The target is 2-amino-4-hydroxy-6-hydroxymethyldihydropteridine pyrophosphokinase from a Myxococcales bacterium.

Target sequence: MSYAWFSLGGNVGDVAETFARARRDLRELADSPMRLSGLFASEPVGGPSQAPFLNQVVGFRPRYSPLATLRGLWHIERDHGRDRAAEARWGPRPLDIDILIWPDTVLFDPQLTLPHPRLAQRRFVLVPLVSVDPELPVPGLGRSVSALLADCKDPHWVKALPA

Starting minibinder: MRPTRRELRRAVRIIERAVARARAEGADPVLVQFFENNRHLVARQLVEQGRSAREIARFAADLLDPRRRRR

Modelled complex:
Amino acid sequence: MSYAWFSLGGNVGDVAETFARARRDLRELADSPMRLSGLFASEPVGGPSQAPFLNQVVGFRPRYSPLATLRGLWHIERDHGRDRAAEARWGPRPLDIDILIWPDTVLFDPQLTLPHPRLAQRRFVLVPLVSVDPELPVPGLGRSVSALLADCKDPHWVKALPA
Amino acid sequence: MRPTRRELRRAVRIIERAVARARAEGADPVLVQFFENNRHLVARQLVEQGRSAREIARFAADLLDPRRRRR
């Protein structure tokens, strides 16, 4: 029984609370208990004018196909963006949810490539993935997430936050 | 739709050329290796989706270019 892995990202408002609410919604897509990394802070990729991101990876056995799951993720992202948009003050930040790895699956589709095509270039997902399962295999590549992290050339910092 | 052997060979060659070009242009070596390892699977999936030779070439080129994310 194999898990699909997802990333949560955000950098505005009470991001940890947003992640908790998003994880609650993600349970509707899961056919197993969820595995979670801790929270990580990461350097924003858009320049120095942004607050650091929080990142977390979540794993579960998917209930639905990759494309159906992707549509569910779009609804979750919109719901939490819409909740933040109802706040009239300084604009809510979006919740970003990506599918990183699907069990034993390599998919090339206009809407979804699996494993995530930028996985090997993103320390902010590799570091949390290694924290939960350094030997996690990446389908179609013959390498573990720890091997990918060792070779990763992404210069952006990532640090674990205290539990 | 079931692809013919000829259609699959053509698609594989297109992907192999895209991989070779991406490698020569300094694309991410992990992504290059991923396409090379899976060239037959990529070819089958794209042909089964009804994509033309031009569309297959564009798909591979776009995905191997790290400056492009979504479309």

All structures and binding effects described here are computational predictions, not experimental measurements.

## Valine to threonine at 30

The binder's Val30, in helix 2, packs against the target's Ala120, Leu141 and Leu148. What happens when V30T swaps one of its methyls for a hydroxyl? The substitution is predicted to be neutral, and the starting sequence remains the working design. The variant's pose is too uncertain to say what Thr30 touches.

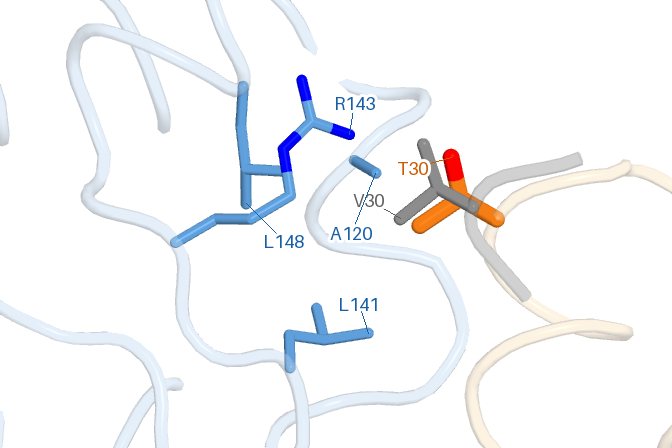
V30T beside Ala120, Leu141, Arg143 and Leu148, with the old side chain gray, the new one orange and target residues blue. These views use one predicted model apiece and draw its polar contacts as dashes; the text goes by what most predictions agree on, which may be fewer bonds.

## Proline to tyrosine at 66

Pro66, in the binder's helix 4, has no consistent contact with the target. What does P66Y do? The variant ranks about the same and is set aside. Tyr66 rests against the target's Arg118, but this extra contact brings no evident gain.

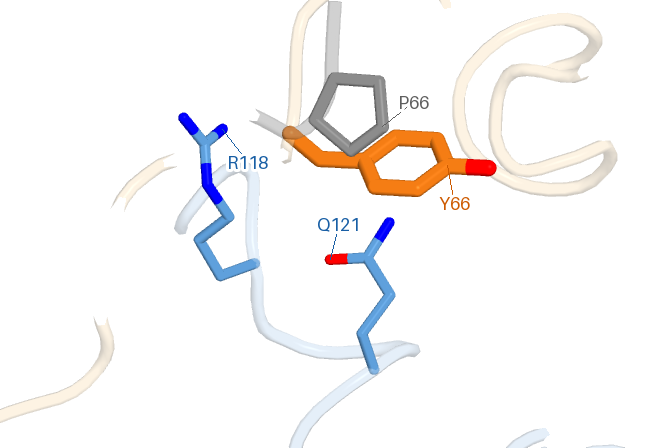
P66Y with the target's Arg118 and Gln121.

## Arginine to lysine at 69

Further along helix 4, Arg69 packs on the target's Arg118. Does it matter if R69K carries the positive charge on a lysine? The predicted effect is neutral, so arginine stays. Lys69 only grazes the target's Arg122, while the binder's Arg71 picks up the target's Phe53 and Phe124, suggesting a tail that can settle in several ways.

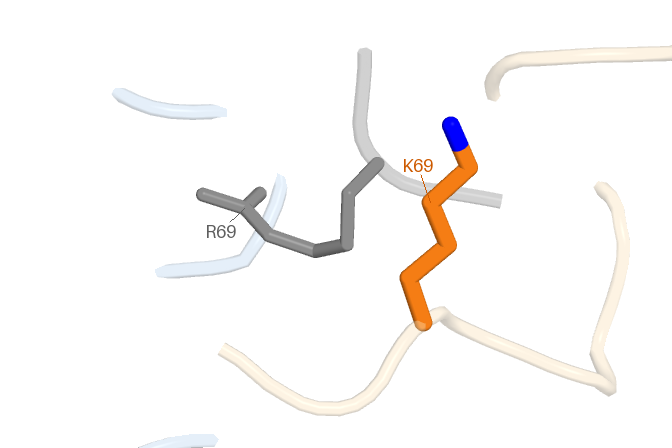
R69K, with the old binder laid onto the new pose and no target residue near enough to draw.

## Aspartate to glutamate at 28

The binder's loop residue Asp28 packs on the target's Gln121 and hydrogen bonds to it. How does the longer acid of D28E fare? It ranks level with the working design and is not kept. Glu28 retains the packing without the hydrogen bond, so that bond probably contributes little.

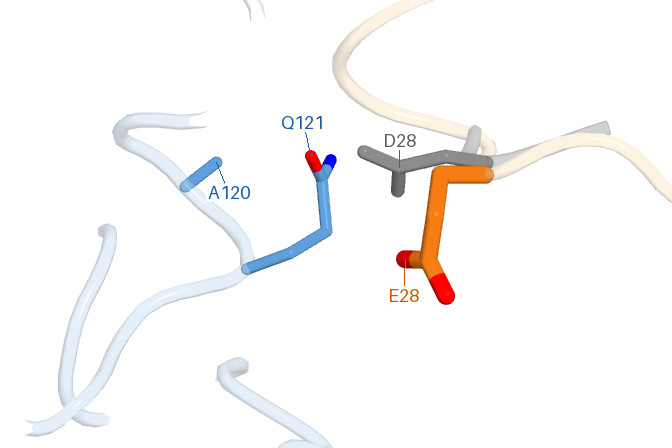
D28E with the target's Ala120 and Gln121.

## Glutamine to lysine at 49

Gln49, in binder helix 2, hydrogen bonds to the backbone of the target's Phe108. What comes of adding a charge with Q49K? The substitution is predicted to be neutral, and glutamine stays. Lys49 forms a salt bridge with the target's Asp109 instead, apparently an even trade of polar interactions.

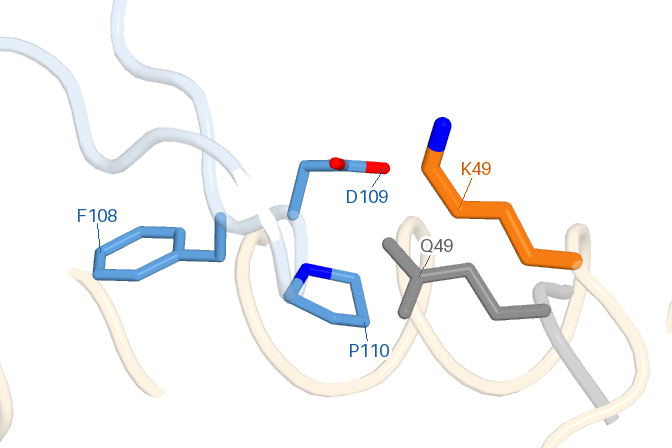
Q49K with the target's Phe108, Asp109 and Pro110.

## Leucine to glutamine at 63

In binder helix 3, Leu63 packs on the target's Pro117 and makes a backbone hydrogen bond to Arg118. How does this spot take the polar side chain of L63Q? The variant ranks better and becomes the working design.

Gln63 keeps the backbone bond and trades the Pro117 packing for a hydrogen bond to the target's Thr113. The binder's Leu41 and Phe59 gain contacts with the target's Phe108 and Asp109, respectively, although its Arg68 now sits near the like-charged target Arg118. The gain plausibly comes from an amide that can pair with the threonine hydroxyl, as leucine cannot.

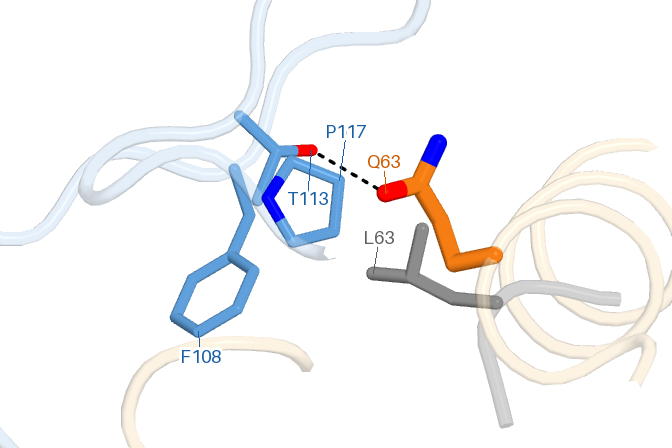
L63Q with the target's Phe108, Thr113 and Pro117.

## Leucine to isoleucine at 41

Leu41, in binder helix 2, now touches the target's Val106 and Phe108. Does moving its branch point with L41I matter? The ranking hardly changes, and leucine is retained. Ile41 touches only Phe108, and the binder's Arg69 loses a contact with the target's Trp90. Neither lost contact seems essential.

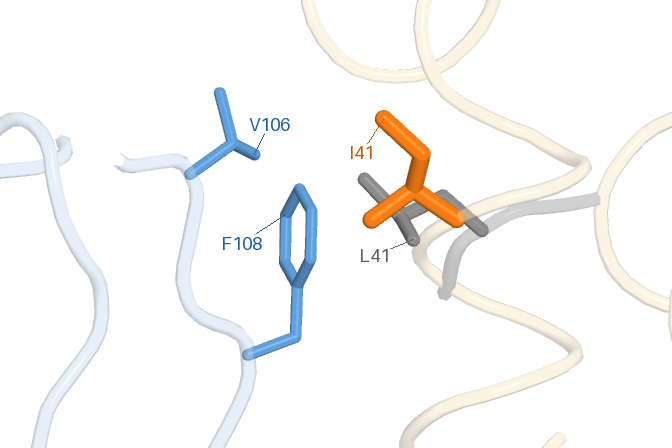
L41I with the target's Val106 and Phe108.

## Glutamine to isoleucine at 45

One helical turn along, Gln45 hydrogen bonds to the target's backbone at Val106 and Phe108. What if Q45I puts a hydrophobic side chain here? The substitution is predicted to be strongly deleterious and is dropped. No reliable pose emerges, but isoleucine cannot make these side-chain hydrogen bonds, so it likely leaves the target's backbone groups without a partner.

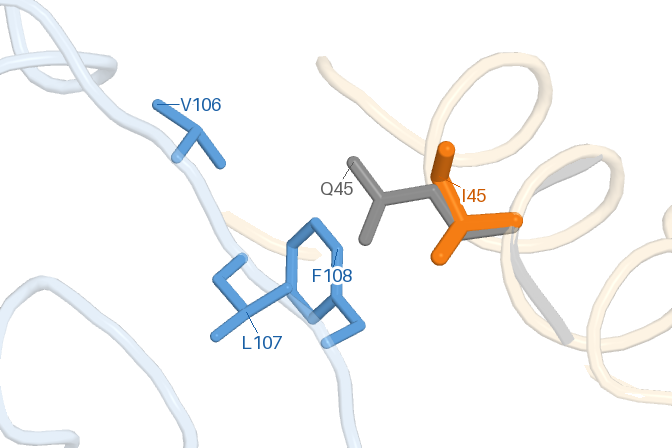
The Q45I variant laid onto the earlier design's pose, with the target's Val106, Leu107 and Phe108.

## Phenylalanine to isoleucine at 35

Phe35, also in binder helix 2, packs against the target's Phe108. How does F35I, hydrophobic but not aromatic, compare? It ranks worse, so phenylalanine stays. The variant's placement is uncertain, though the shorter, branched side chain may fail to replace the packing between the rings.

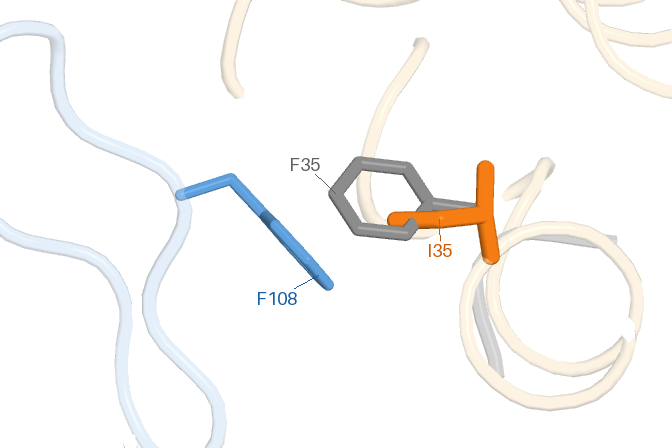
F35I with the target's Phe108.

## Arginine to valine at 70

In the working design, helix 4's Arg70 packs on the target's Phe124 and makes a backbone hydrogen bond to Arg122. What does R70V change? Its predicted effect is neutral, and it is not adopted. Val70 lies against the target's His116 and Arg118, while the binder's Arg68 stops packing on Arg118. The tail seems to exchange one comparable arrangement for another.

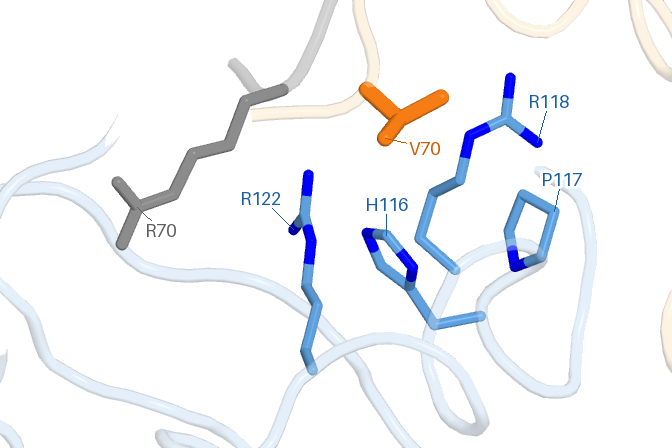
R70V, with the old binder laid onto the new pose, near the target's His116, Pro117, Arg118 and Arg122.

## Arginine to tyrosine at 71

The binder's C-terminal Arg71 lies against the target's Phe53 and Phe124. How does an aromatic residue, through R71Y, do here? The variant ranks about equally, leaving the working design unchanged. Tyr71 packs on the target's Trp90 instead, which suggests that the terminus has no strongly preferred partner.

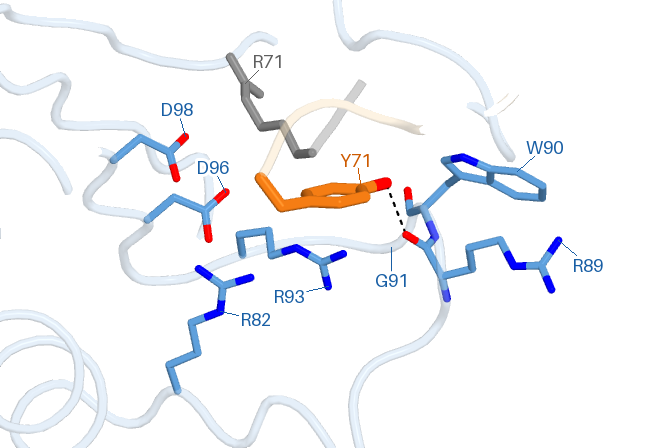
R71Y with target residues including Arg89, Trp90 and Arg93.

## Arginine to aspartate at 69

The binder's Arg69 now packs on the target's Trp90 and makes a backbone hydrogen bond to Arg122. What happens when R69D reverses its charge? The substitution is predicted to be beneficial and joins L63Q in the working design.

Asp69 forms a salt bridge with the target's Arg122, and the binder's Arg68 stops packing on the target's Arg118. An acid probably eases repulsion between the arginine-rich tail and this positive patch. That would also fit the neutral result for lysine, which kept the charge.

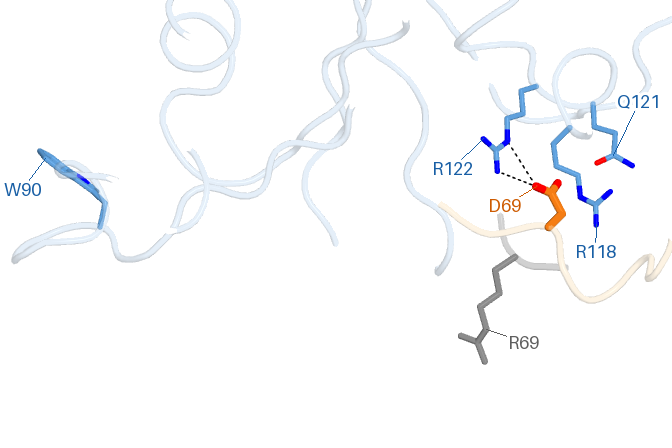
R69D with the target's Trp90, Arg118, Gln121 and Arg122.

## Valine to isoleucine at 30

The binder's Val30 currently touches the target's Ala120 and Leu141. What does the extra carbon of V30I do? The prediction is neutral, and valine stays. Ile30 also reaches the target's Leu148, but with threonine neutral too, this position appears tolerant of similarly branched residues.

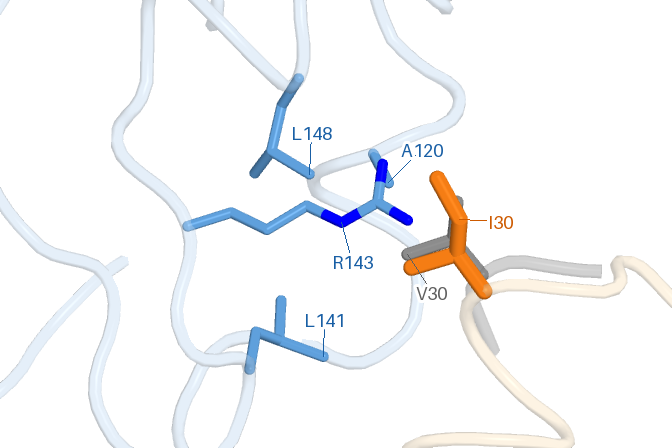
V30I with the target's Ala120, Leu141, Arg143 and Leu148.

## Arginine to lysine at 2

Arg2, in the binder's N-terminal loop, makes no lasting target contact. Does R2K register? It ranks much the same and is not carried forward. Lys2 likewise has no steady partner, so little effect is expected from a swap that preserves charge.

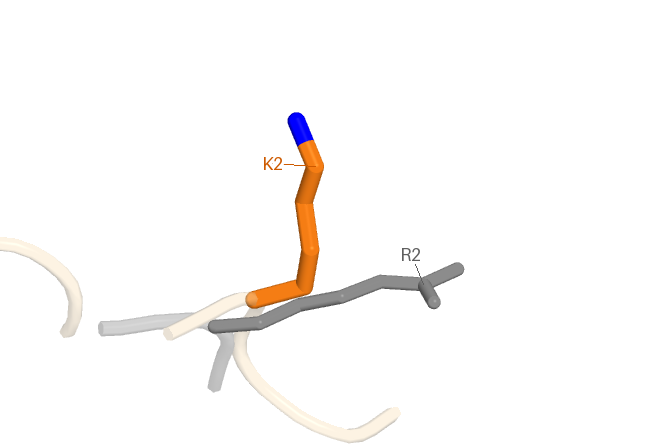
R2K, with no target residue close enough to draw.

## Leucine to isoleucine at 31

Leu31, in binder helix 2, packs on the target's Pro117. How does its isomer fare in L31I? The variant ranks worse and is discarded. Ile31 still touches Pro117, and the binder's Asp69 even gains a salt bridge to the target's Arg118, so the contacts do not explain the drop. Branching next to the backbone may suit this helix less well.

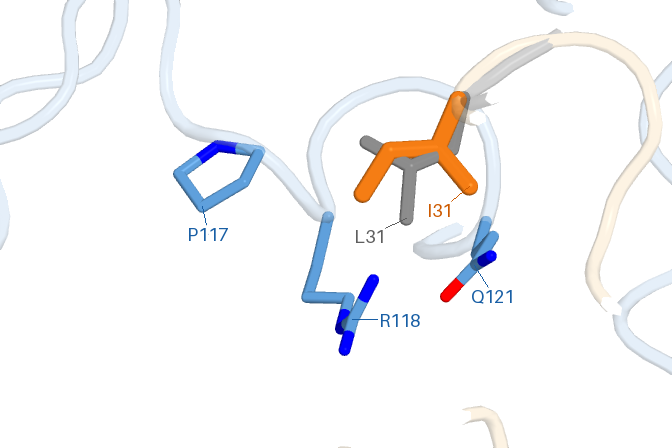
L31I with the target's Pro117, Arg118 and Gln121.

## Valine to leucine at 42

Val42, in the same helix, packs on the target's Phe108. What does the larger side chain of V42L bring? The substitution is predicted to be neutral, so valine remains. Leu42 keeps the Phe108 contact, while the binder's Phe59 loses touch with the target's Pro110. Extra bulk seems tolerated but unrewarded.

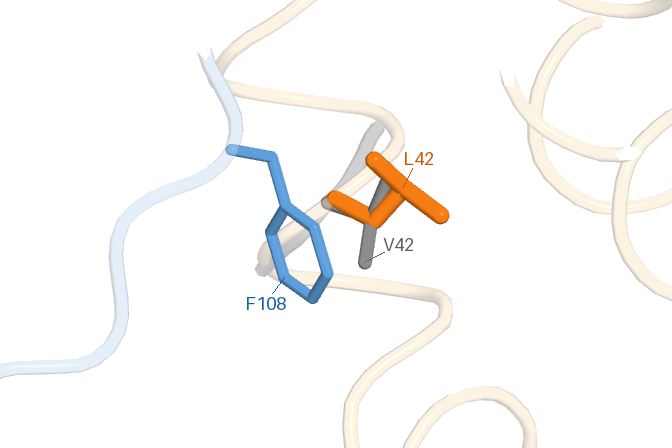
V42L with the target's Phe108.

## Aspartate to glutamate at 65

Asp65, in the loop before binder helix 4, makes a backbone hydrogen bond to the target's Arg118. Does lengthening it with D65E matter? The change is predicted to be deleterious and is left out. Glu65 keeps the same bond, so the contacts offer no explanation. Aspartate often caps the start of a helix, and glutamate may do that less well.

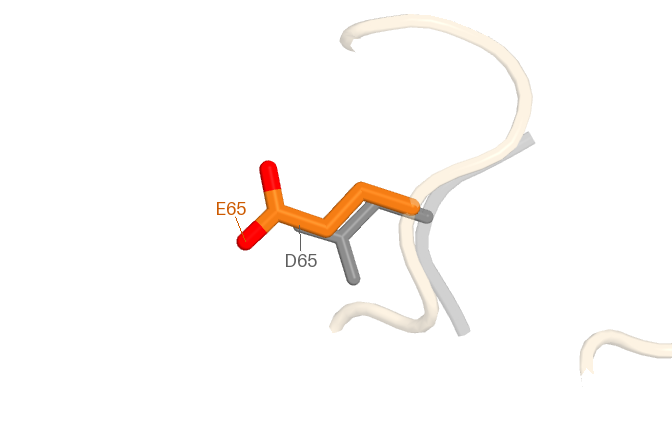
D65E, with no target residue near enough to draw.

## Phenylalanine to aspartate at 59

Phe59, in binder helix 3, spans the target's Phe108, Asp109 and Pro110. What follows when F59D replaces the ring with a small acid? The variant ranks worse, and phenylalanine is kept.

Asp59 touches only Phe108. The binder's Phe34 and Asn38 stop packing on that ring, and its Arg51 leaves the target's Pro110. Binder residues Asn38, Gln45 and Leu46 gain packing along the target's Val106 to Phe108, but this apparently cannot offset losing a broad hydrophobic surface and placing an acid near the target's Asp109.

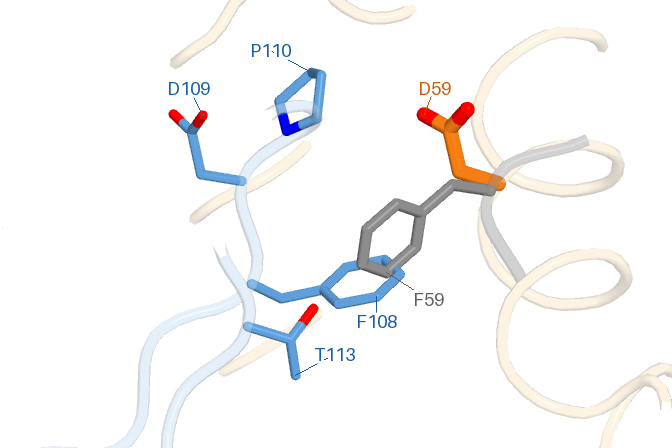
F59D with the target's Phe108, Asp109, Pro110 and Thr113.

## Valine to alanine at 42

The binder's Val42 still rests on the target's Phe108. What if V42A trims it to a methyl? The variant ranks far better and becomes the working design.

Ala42 still touches Phe108, and the binder's Gln45 and Leu46 now pack on the target's Leu107 and Phe108, respectively. The salt bridge from binder Asp69 to target Arg122 disappears. Alanine favors helices and may let this one settle closer to the target's strand, as neither valine nor leucine would. The new contacts alone are unlikely to be the explanation, since they also appeared with F59D.

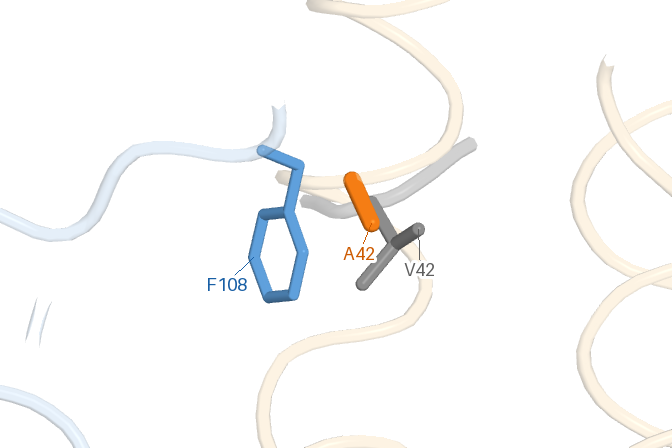
V42A with the target's Phe108.

## What this target wants

The best design overall carries V42A/L63Q/R69D. It ranks far better than the start, and its interface is predicted with confidence.

Final sequence: MRPTRRELRRAVRIIERAVARARAEGADPVLVQFFENNRHLAARQLVEQGRSAREIARFAADQLDPRRDRR

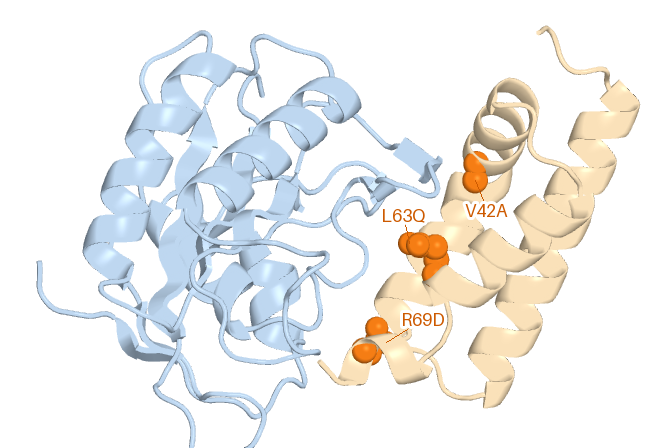
The final complex, with the target pale blue, the binder pale orange and side chains that differ from the start as orange spheres.

The predictions favor a binder built around the target's Phe108, with aromatic rings at binder positions 35 and 59 and a small alanine at 42. The binder's Phe34, Asn38 and Leu46 complete this cluster, though none was varied. Leucine is preferred over isoleucine at binder position 31, against the target's Pro117.

They also favor well-placed amides: binder Gln45 for the backbone of the target's Val106 and Phe108, and binder Gln63 for its Thr113. Near the target's Arg118 and Arg122, an acid is preferred at binder position 69, although its salt bridge does not persist in the final model.

The substitutions to avoid, by these predictions, are isoleucine at binder position 45 above all, followed by isoleucine at 31 or 35, aspartate at 59 and glutamate at 65. Binder positions 2, 28, 30, 41, 49, 66, 70 and 71 tolerate the changes tried, without a predicted gain.